User: The target is arsenate reductase (glutaredoxin) from Salinicola: MPTLTLYHNSRCSKSREALALLESRGVEVIERRYLNDPLSREELEGLALRLGDDADQILRREETEWQMRGIDEPTRAQIIDAIVEHPRLMQRPIADDGEYAVVGRPPQAVLQLI

The starting nanobody, numbered sequentially, is: QVQLQESGGGLVQAGGSLRLSCAASGNISTISTTGWYRQAPGKEREFVAGIMGDRIYDADSVKGRFTISRDNAKNTVYLQMNSLKPEDTAVYYCAASESYDVDYYWGQGTQVTVSS

Structure prediction before any mutation:
Amino acid sequence: MPTLTLYHNSRCSKSREALALLESRGVEVIERRYLNDPLSREELEGLALRLGDDADQILRREETEWQMRGIDEPTRAQIIDAIVEHPRLMQRPIADDGEYAVVGRPPQAVLQLI
Amino acid sequence: QVQLQESGGGLVQAGGSLRLSCAASGNISTISTTGWYRQAPGKEREFVAGIMGDRIYDADSVKGRFTISRDNAKNTVYLQMNSLKPEDTAVYYCAASESYDVDYYWGQGTQVTVSS
């Protein structure tokens, strides 16, 4: 069974559900509490690459802190800049096996990595 | 916990004005950002305006007509709505976020109806 990193916020029900799904499958999960231990720009760039075609889903676009930037069609760099400034803008949960990553929305999507 | 209470909605003729209030109470010292949102029948909730520290931003659909402001002594954020149009008809919600690890706090909403 692979070891996965889960970018996790325990106050988010989808994040908790994704963790429970992985644990029920016997997956070893490393929890990254990204609000307490924010990702660096380099880490976010790597994560975006591992998300592939879904890289823009890394951003929670409905949040007021994002909306206030007034950017209609953001570049990847603008998305990452916003998350570095405001870690709460990072989407969760995200599962990551070091080669591929997936946004857990719905939470069951994290099972694609196992 | 933070509680938000909207007020100031009502019925107004097109071209008129209203001022909405979002009064915050409870454990408010951690609030960093407040926003106004609206939801018309059959539509998704949309961002209207936000305030974070001294920085404000209004959505394009209301720019030049709506003004967000804050009175720190009253823990209240205002939305001044001028030159109202029938398409501004919606339930208006305020939402506040903390600088820490919590979701938004939402008010219950206040109805704004703009007659043609």

Where does it sit?

Model: On the target's stretch from E62 to G70, with H86, R88, R92 and R11. The site offers acidic residues, arginines and the hydrophobic M68. The nanobody uses all three CDRs plus framework residues Y37 and F47. All structures and effects here are computed by comparing predicted interfaces, not measured.

User: What does V102->A + Y104->E do in CDR3?

Model: V102's backbone hydrogen-bonds to target R88, while Y104 lies against target E63 and T64 and hydrogen-bonds to T64 and E65. Predicted binding is improved, making this the parent sequence. A102's backbone adds a bond to target R60. E104 keeps the T64 bonds despite the like charge of E63, though bonds to E65 from positions 97 and 104 disappear. Smaller side chains may let the loop settle closer, but neither substitution is tested alone.

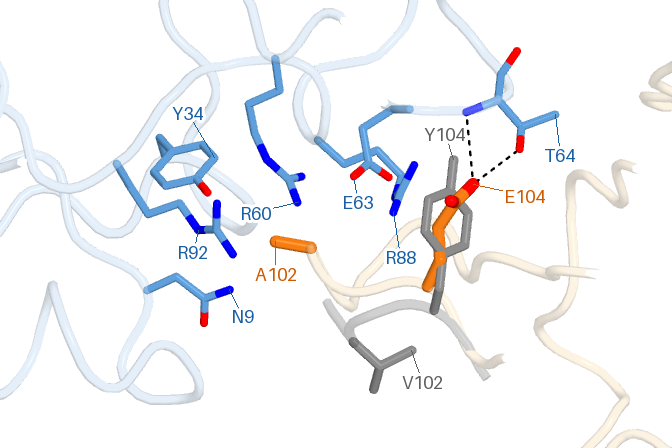
V102->A + Y104->E near target R60, E63, T64 and R88, with old side chains gray, new ones orange and target residues blue. These views use one predicted model apiece and draw its polar contacts as dashes; the discussion ignores those that don't recur across predictions.

User: And Y57->E + D103->R?

Model: Y57 in CDR2 rests on target M68 and G70, and D103 forms a salt bridge with target R92. The pair is predicted to destabilize the complex greatly, leaving no reliable pose. Facing R92 with another arginine is a plausible cause, though E57 may contribute.

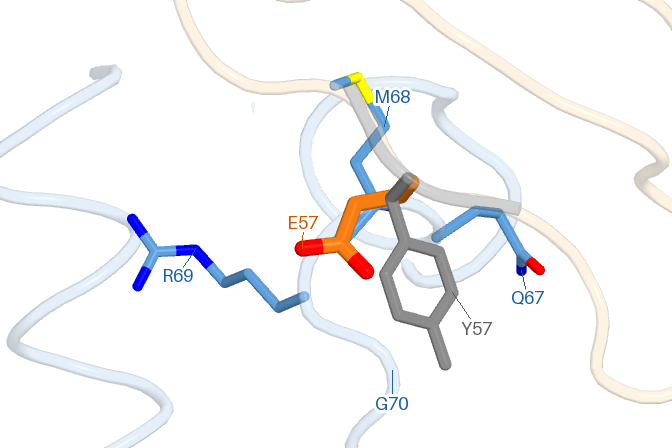
Y57->E overlaid on the parent pose, near target Q67 to G70.

User: What about Y57->A alone?

Model: This removes the ring covering target M68 and G70. Predicted binding is essentially unchanged, and the parent sequence stays. Alanine still touches M68, so the ring seems dispensable.

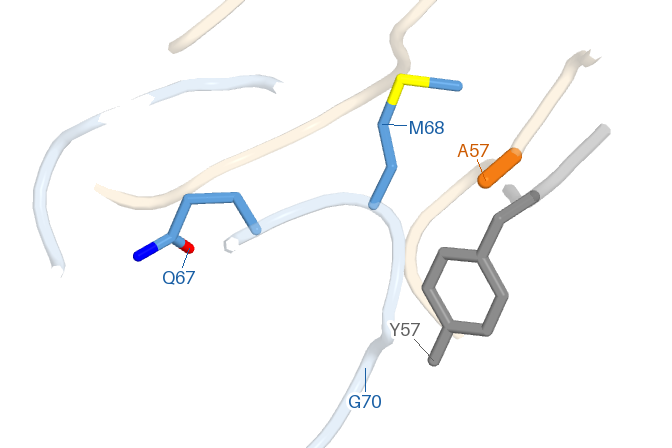
Y57->A beside target Q67, M68 and G70.

User: How does T33->S + Y57->L fare?

Model: T33 in CDR1 sits against target T64 and E65 and hydrogen-bonds to E65; Y57 covers M68 and G70. Predicted binding is sharply reduced. S33 keeps only T64, and L57 only M68. Since alanine is tolerated at 57, losing G70 hardly explains it, and the cause remains unclear.

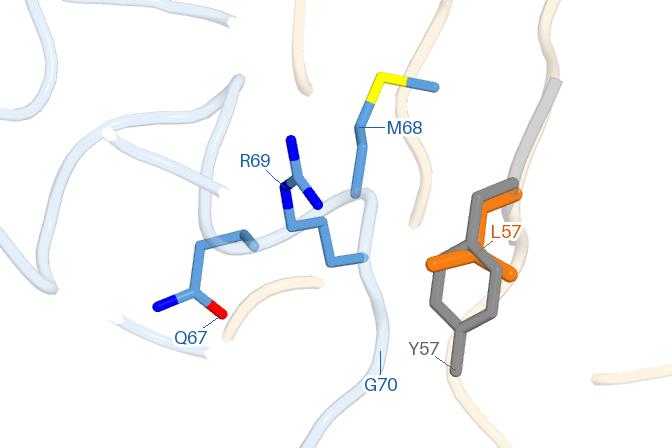
Y57->L beside target Q67 to G70.

User: What happens with S97->H?

Model: S97 in CDR3 only grazes target E65 and R88. Histidine is predicted to destabilize the complex. It hydrogen-bonds to target E63, but D103 loses its bridge to R92, and E104 loses its hold on E63 and the T64 backbone. The ring probably crowds its neighbours in the loop.

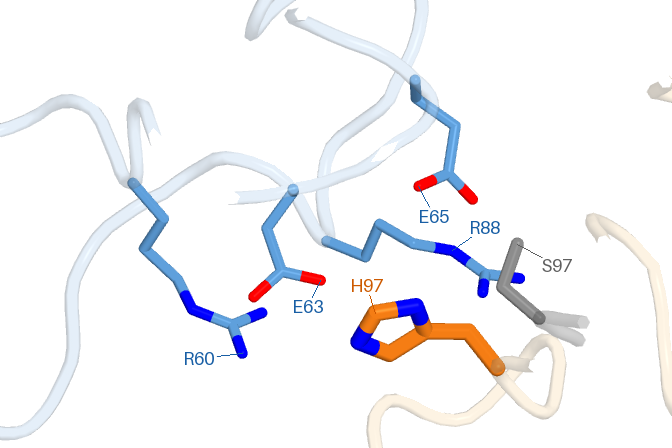
S97->H among target R60, E63, E65 and R88.

User: And R55->L in CDR2?

Model: R55 leans on target M68. Predicted binding stays about level, so the parent sequence stands. Leucine makes the same contact, suggesting the charge matters little.

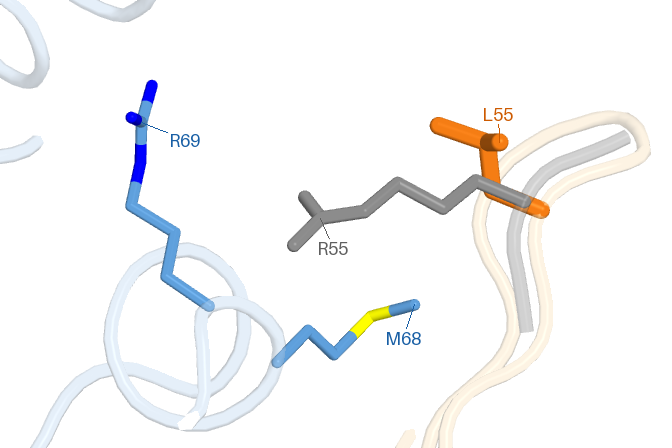
R55->L near target M68 and R69.

User: What about T33->V + M52->I?

Model: T33 contacts target T64 and E65, and M52 in CDR2 lies against M68 and H86. Predicted binding is reduced. V33 has no lasting contact, while I52 trades H86 for T64. These branched side chains may fit poorly against the helix, but their effects cannot be separated.

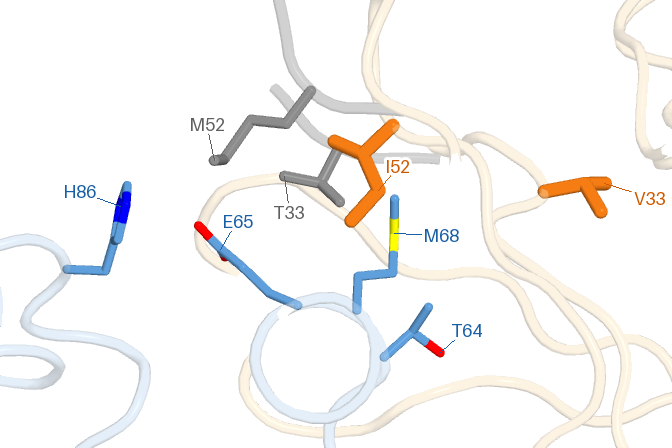
T33->V + M52->I near target T64, E65, M68 and H86.

User: What does D101->E do?

Model: D101 in CDR3 forms a salt bridge with target R11, and its backbone bonds to R88. The substitution is predicted to stabilize the complex and joins the parent sequence. E101 keeps these links and also lies along R11. D103 gains a bridge to target R60, and S97 engages E65 and R88, although E98's backbone lets go of R88. The extra length may allow the loop to seat better.

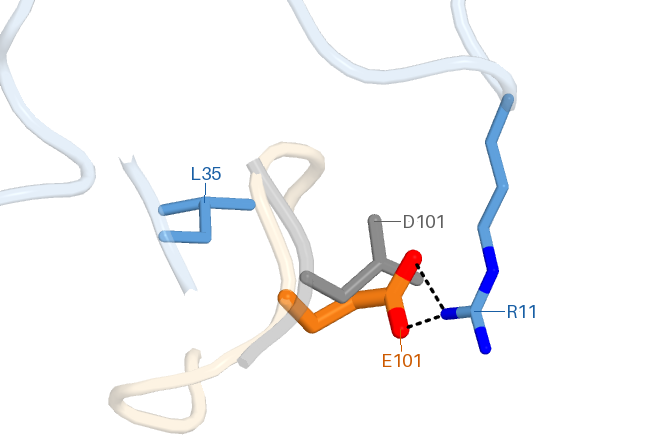
D101->E near target R11 and L35.

User: How about S32->R + M52->I + Y57->W?

Model: S32 in CDR1 brushes target E65, M52 meets M68 and H86, and Y57 covers M68 and G70. Predicted binding falls steeply, with no dependable pose. Added bulk could be responsible, but no single substitution can be blamed.

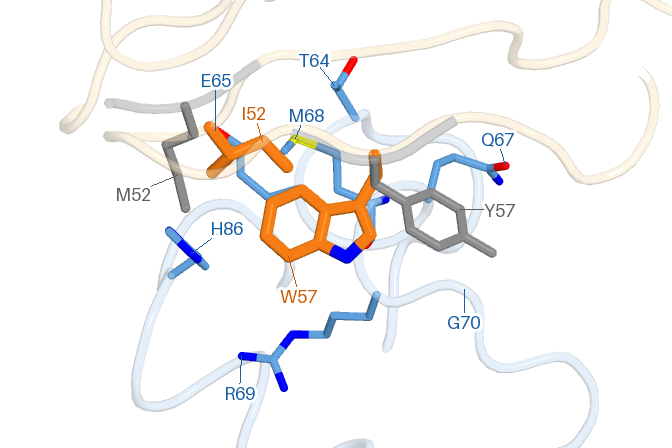
M52->I + Y57->W overlaid on the parent pose, near target M68, G70 and H86.

User: And S97->H + E104->S?

Model: S97 now bonds to target E65 and touches R88, while E104 bonds to T64 close to the acidic E63 and E65. Predicted binding is about the same, and neither is kept. H97 takes over bonding to T64 and S104 bonds to E63 and R88, while the T33 bond to E65 and the D103 bridge to R60 are lost. A smaller residue at 104 may make room for histidine, though the parent has also changed since S97->H alone.

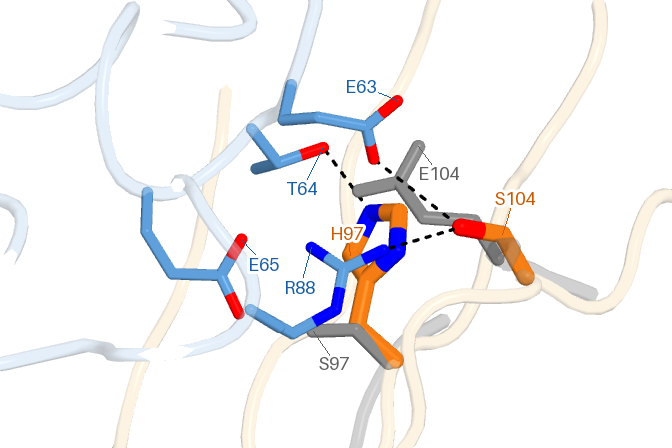
S97->H + E104->S among target E63, T64, E65 and R88.

User: What about A102->K?

Model: A102's backbone bonds to target R60 and R88. Lysine is predicted to destabilize the complex severely. Those bonds vanish, K102 lies against the like-charged target R11, and T33 loses E65. A long cation probably cannot fit among these arginines without shifting the nanobody.

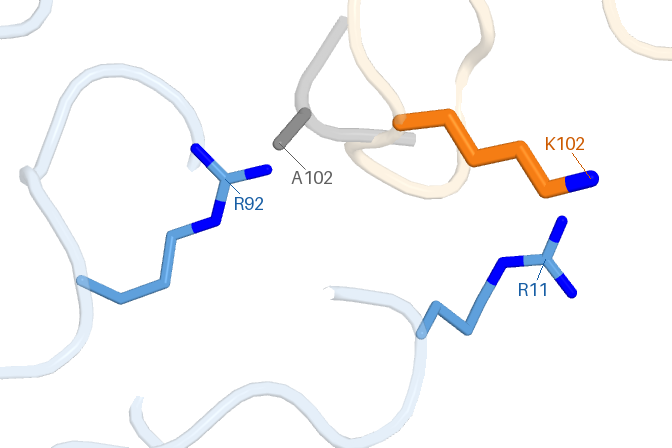
A102->K near target R11 and R92, with the parent overlaid on the variant's pose.

User: And M52->L?

Model: M52 touches target M68 and H86. Predicted binding is effectively unchanged, so methionine stays. Leucine keeps only M68, which suggests the H86 contact is expendable.

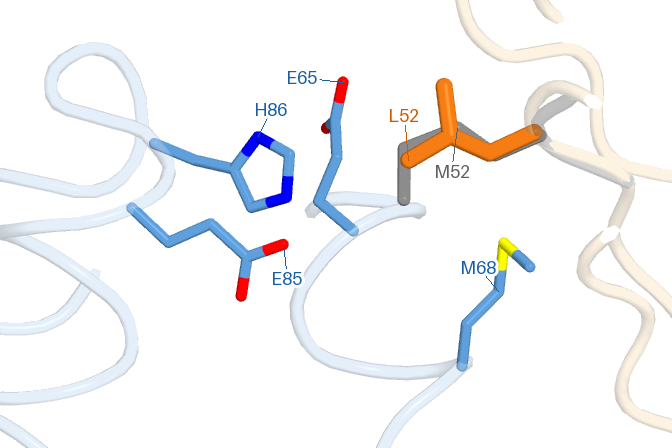
M52->L near target E65, M68, E85 and H86.

User: What does R55->N do?

Model: In the current parent, R55 forms a salt bridge with target E85. Predicted binding holds steady, and arginine stays. N55 merely skims target M68, so that bridge appears to add little.

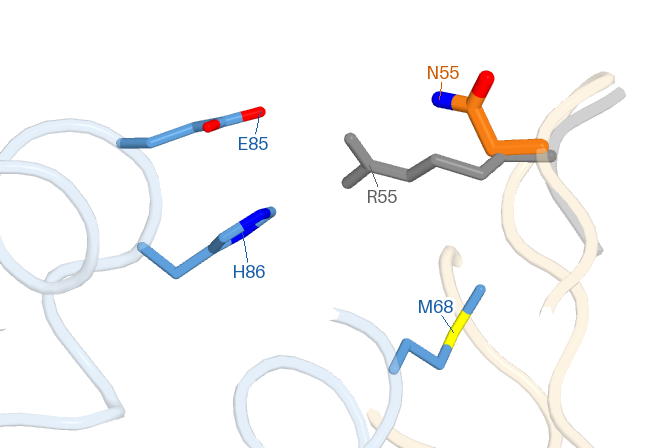
R55->N near target M68, E85 and H86.

User: How does I56->T + Y100->F + A102->P fare?

Model: I56 in CDR2 and Y100 in CDR3 lightly touch target M68 and L35, respectively, and A102's backbone bonds to R60 and R88. Predicted binding shows no real change, and the parent sequence remains. T56 stays peripheral, F100 settles on L35, and P102 keeps the backbone bonds while meeting target N9 and L35. The added packing brings no evident benefit.

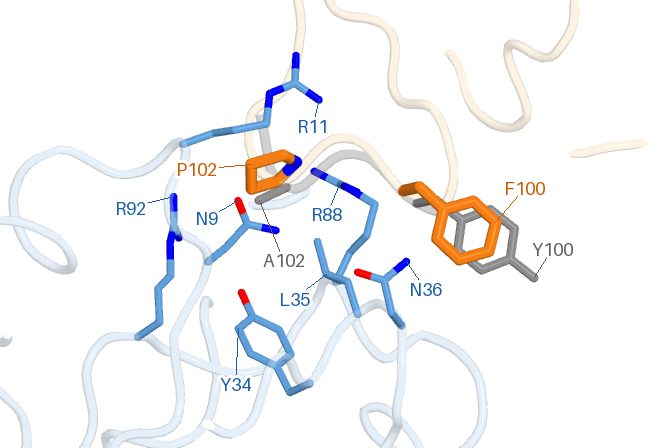
Y100->F + A102->P near target N9, L35 and R88.

User: And S97->W + E101->D + E104->P?

Model: S97 contacts target E65 and R88, E101 holds R11 and R88, and E104 bonds to T64. Together they are predicted to destabilize the complex heavily, and no trustworthy pose emerges. Tryptophan's bulk or proline's rigidity could distort CDR3, besides undoing the earlier gain at 101.

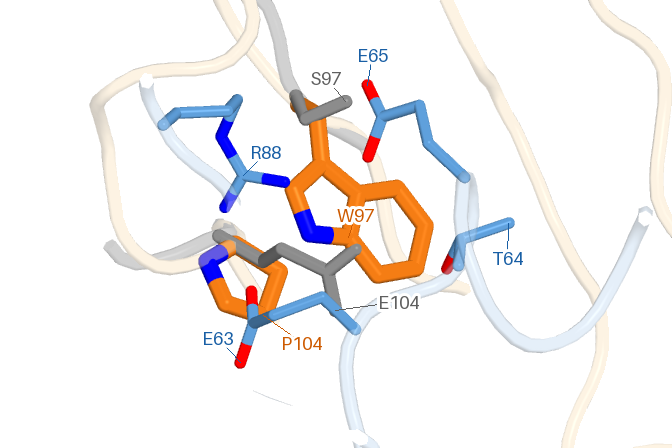
S97->W + E104->P overlaid on the parent pose, near target E63, T64, E65 and R88.

User: What about G35->P + E101->D?

Model: The nanobody's G35, ending CDR1, scarcely reaches target T64; E101 holds R11 and R88. Predicted binding is greatly reduced, with no credible pose. Earlier designs dock with D101, so proline disrupting the strand at 35 is the likelier cause.

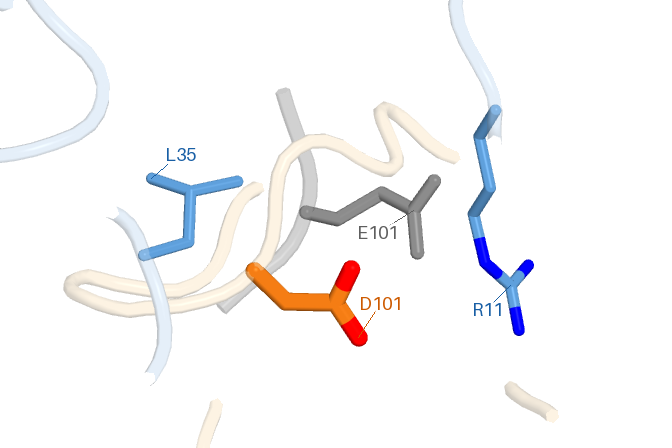
E101->D near target R11 and L35.

User: And T33->A + Y57->R + E98->V?

Model: T33 rests on target T64 and E65 and bonds to E65, Y57 covers M68 and G70, and E98 in CDR3 grazes R88. Predicted binding is improved, and all three enter the parent sequence. A33 keeps the packing without the bond, V98 stays marginal, and R57 keeps M68 and G70 while bonding to the backbone of target Q67. F47 and M52 lose M68, and E101 loses its bridge to R11. Arginine's new bond may help, but the credit cannot be divided.

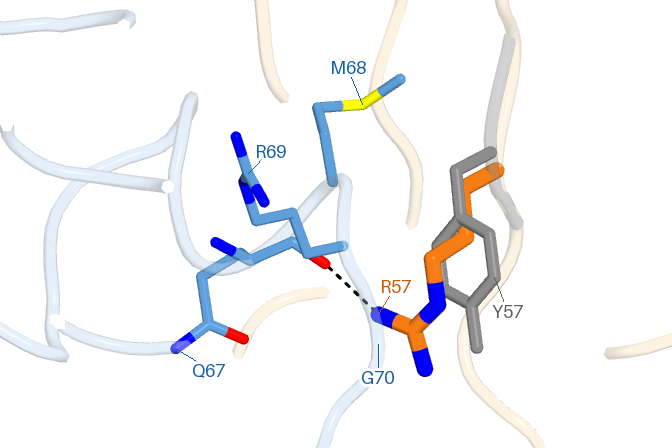
Y57->R beside target Q67 to G70.

User: Which design is best overall?

Model: That one, with a confidently modelled interface and predicted binding far better than at the start. It carries T33->A + Y57->R + E98->V + D101->E + V102->A + Y104->E: QVQLQESGGGLVQAGGSLRLSCAASGNISTISATGWYRQAPGKEREFVAGIMGDRIRDADSVKGRFTISRDNAKNTVYLQMNSLKPEDTAVYYCAASVSYEADEYWGQGTQVTVSS

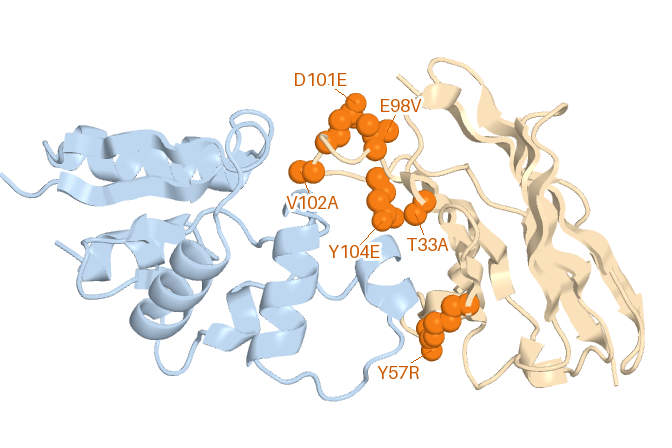
The final complex, with the target pale blue, the nanobody pale orange and side chains that differ from the start as orange spheres.

User: So what does this target want from a binder?

Model: The predictions favor an acidic CDR3 facing the target's arginines. That means glutamate at 101, aspartate at 103 to bridge R60 and R92, and a compact residue at 102, alanine or proline, whose backbone bonds to R60 and R88. E104 bonds to target T64 and bridges R88, and serine suits 97 beside it.

Along the target's helix, Y37 bonds to T64 and the preceding E62, F47 meets Q67, and alanine suffices at 33, though serine and valine there appear in losing pairs. Position 57 needs no ring, and arginine there can both cover M68 and reach the Q67 backbone. Position 55 is permissive, and 52 accepts methionine or leucine.

The predictions disfavor lysine at 102 and histidine at 97 next to E104. On evidence from combined substitutions only, they also argue against arginine at 103, isoleucine at 52, tryptophan at 57 or 97, and proline at 35 or 104.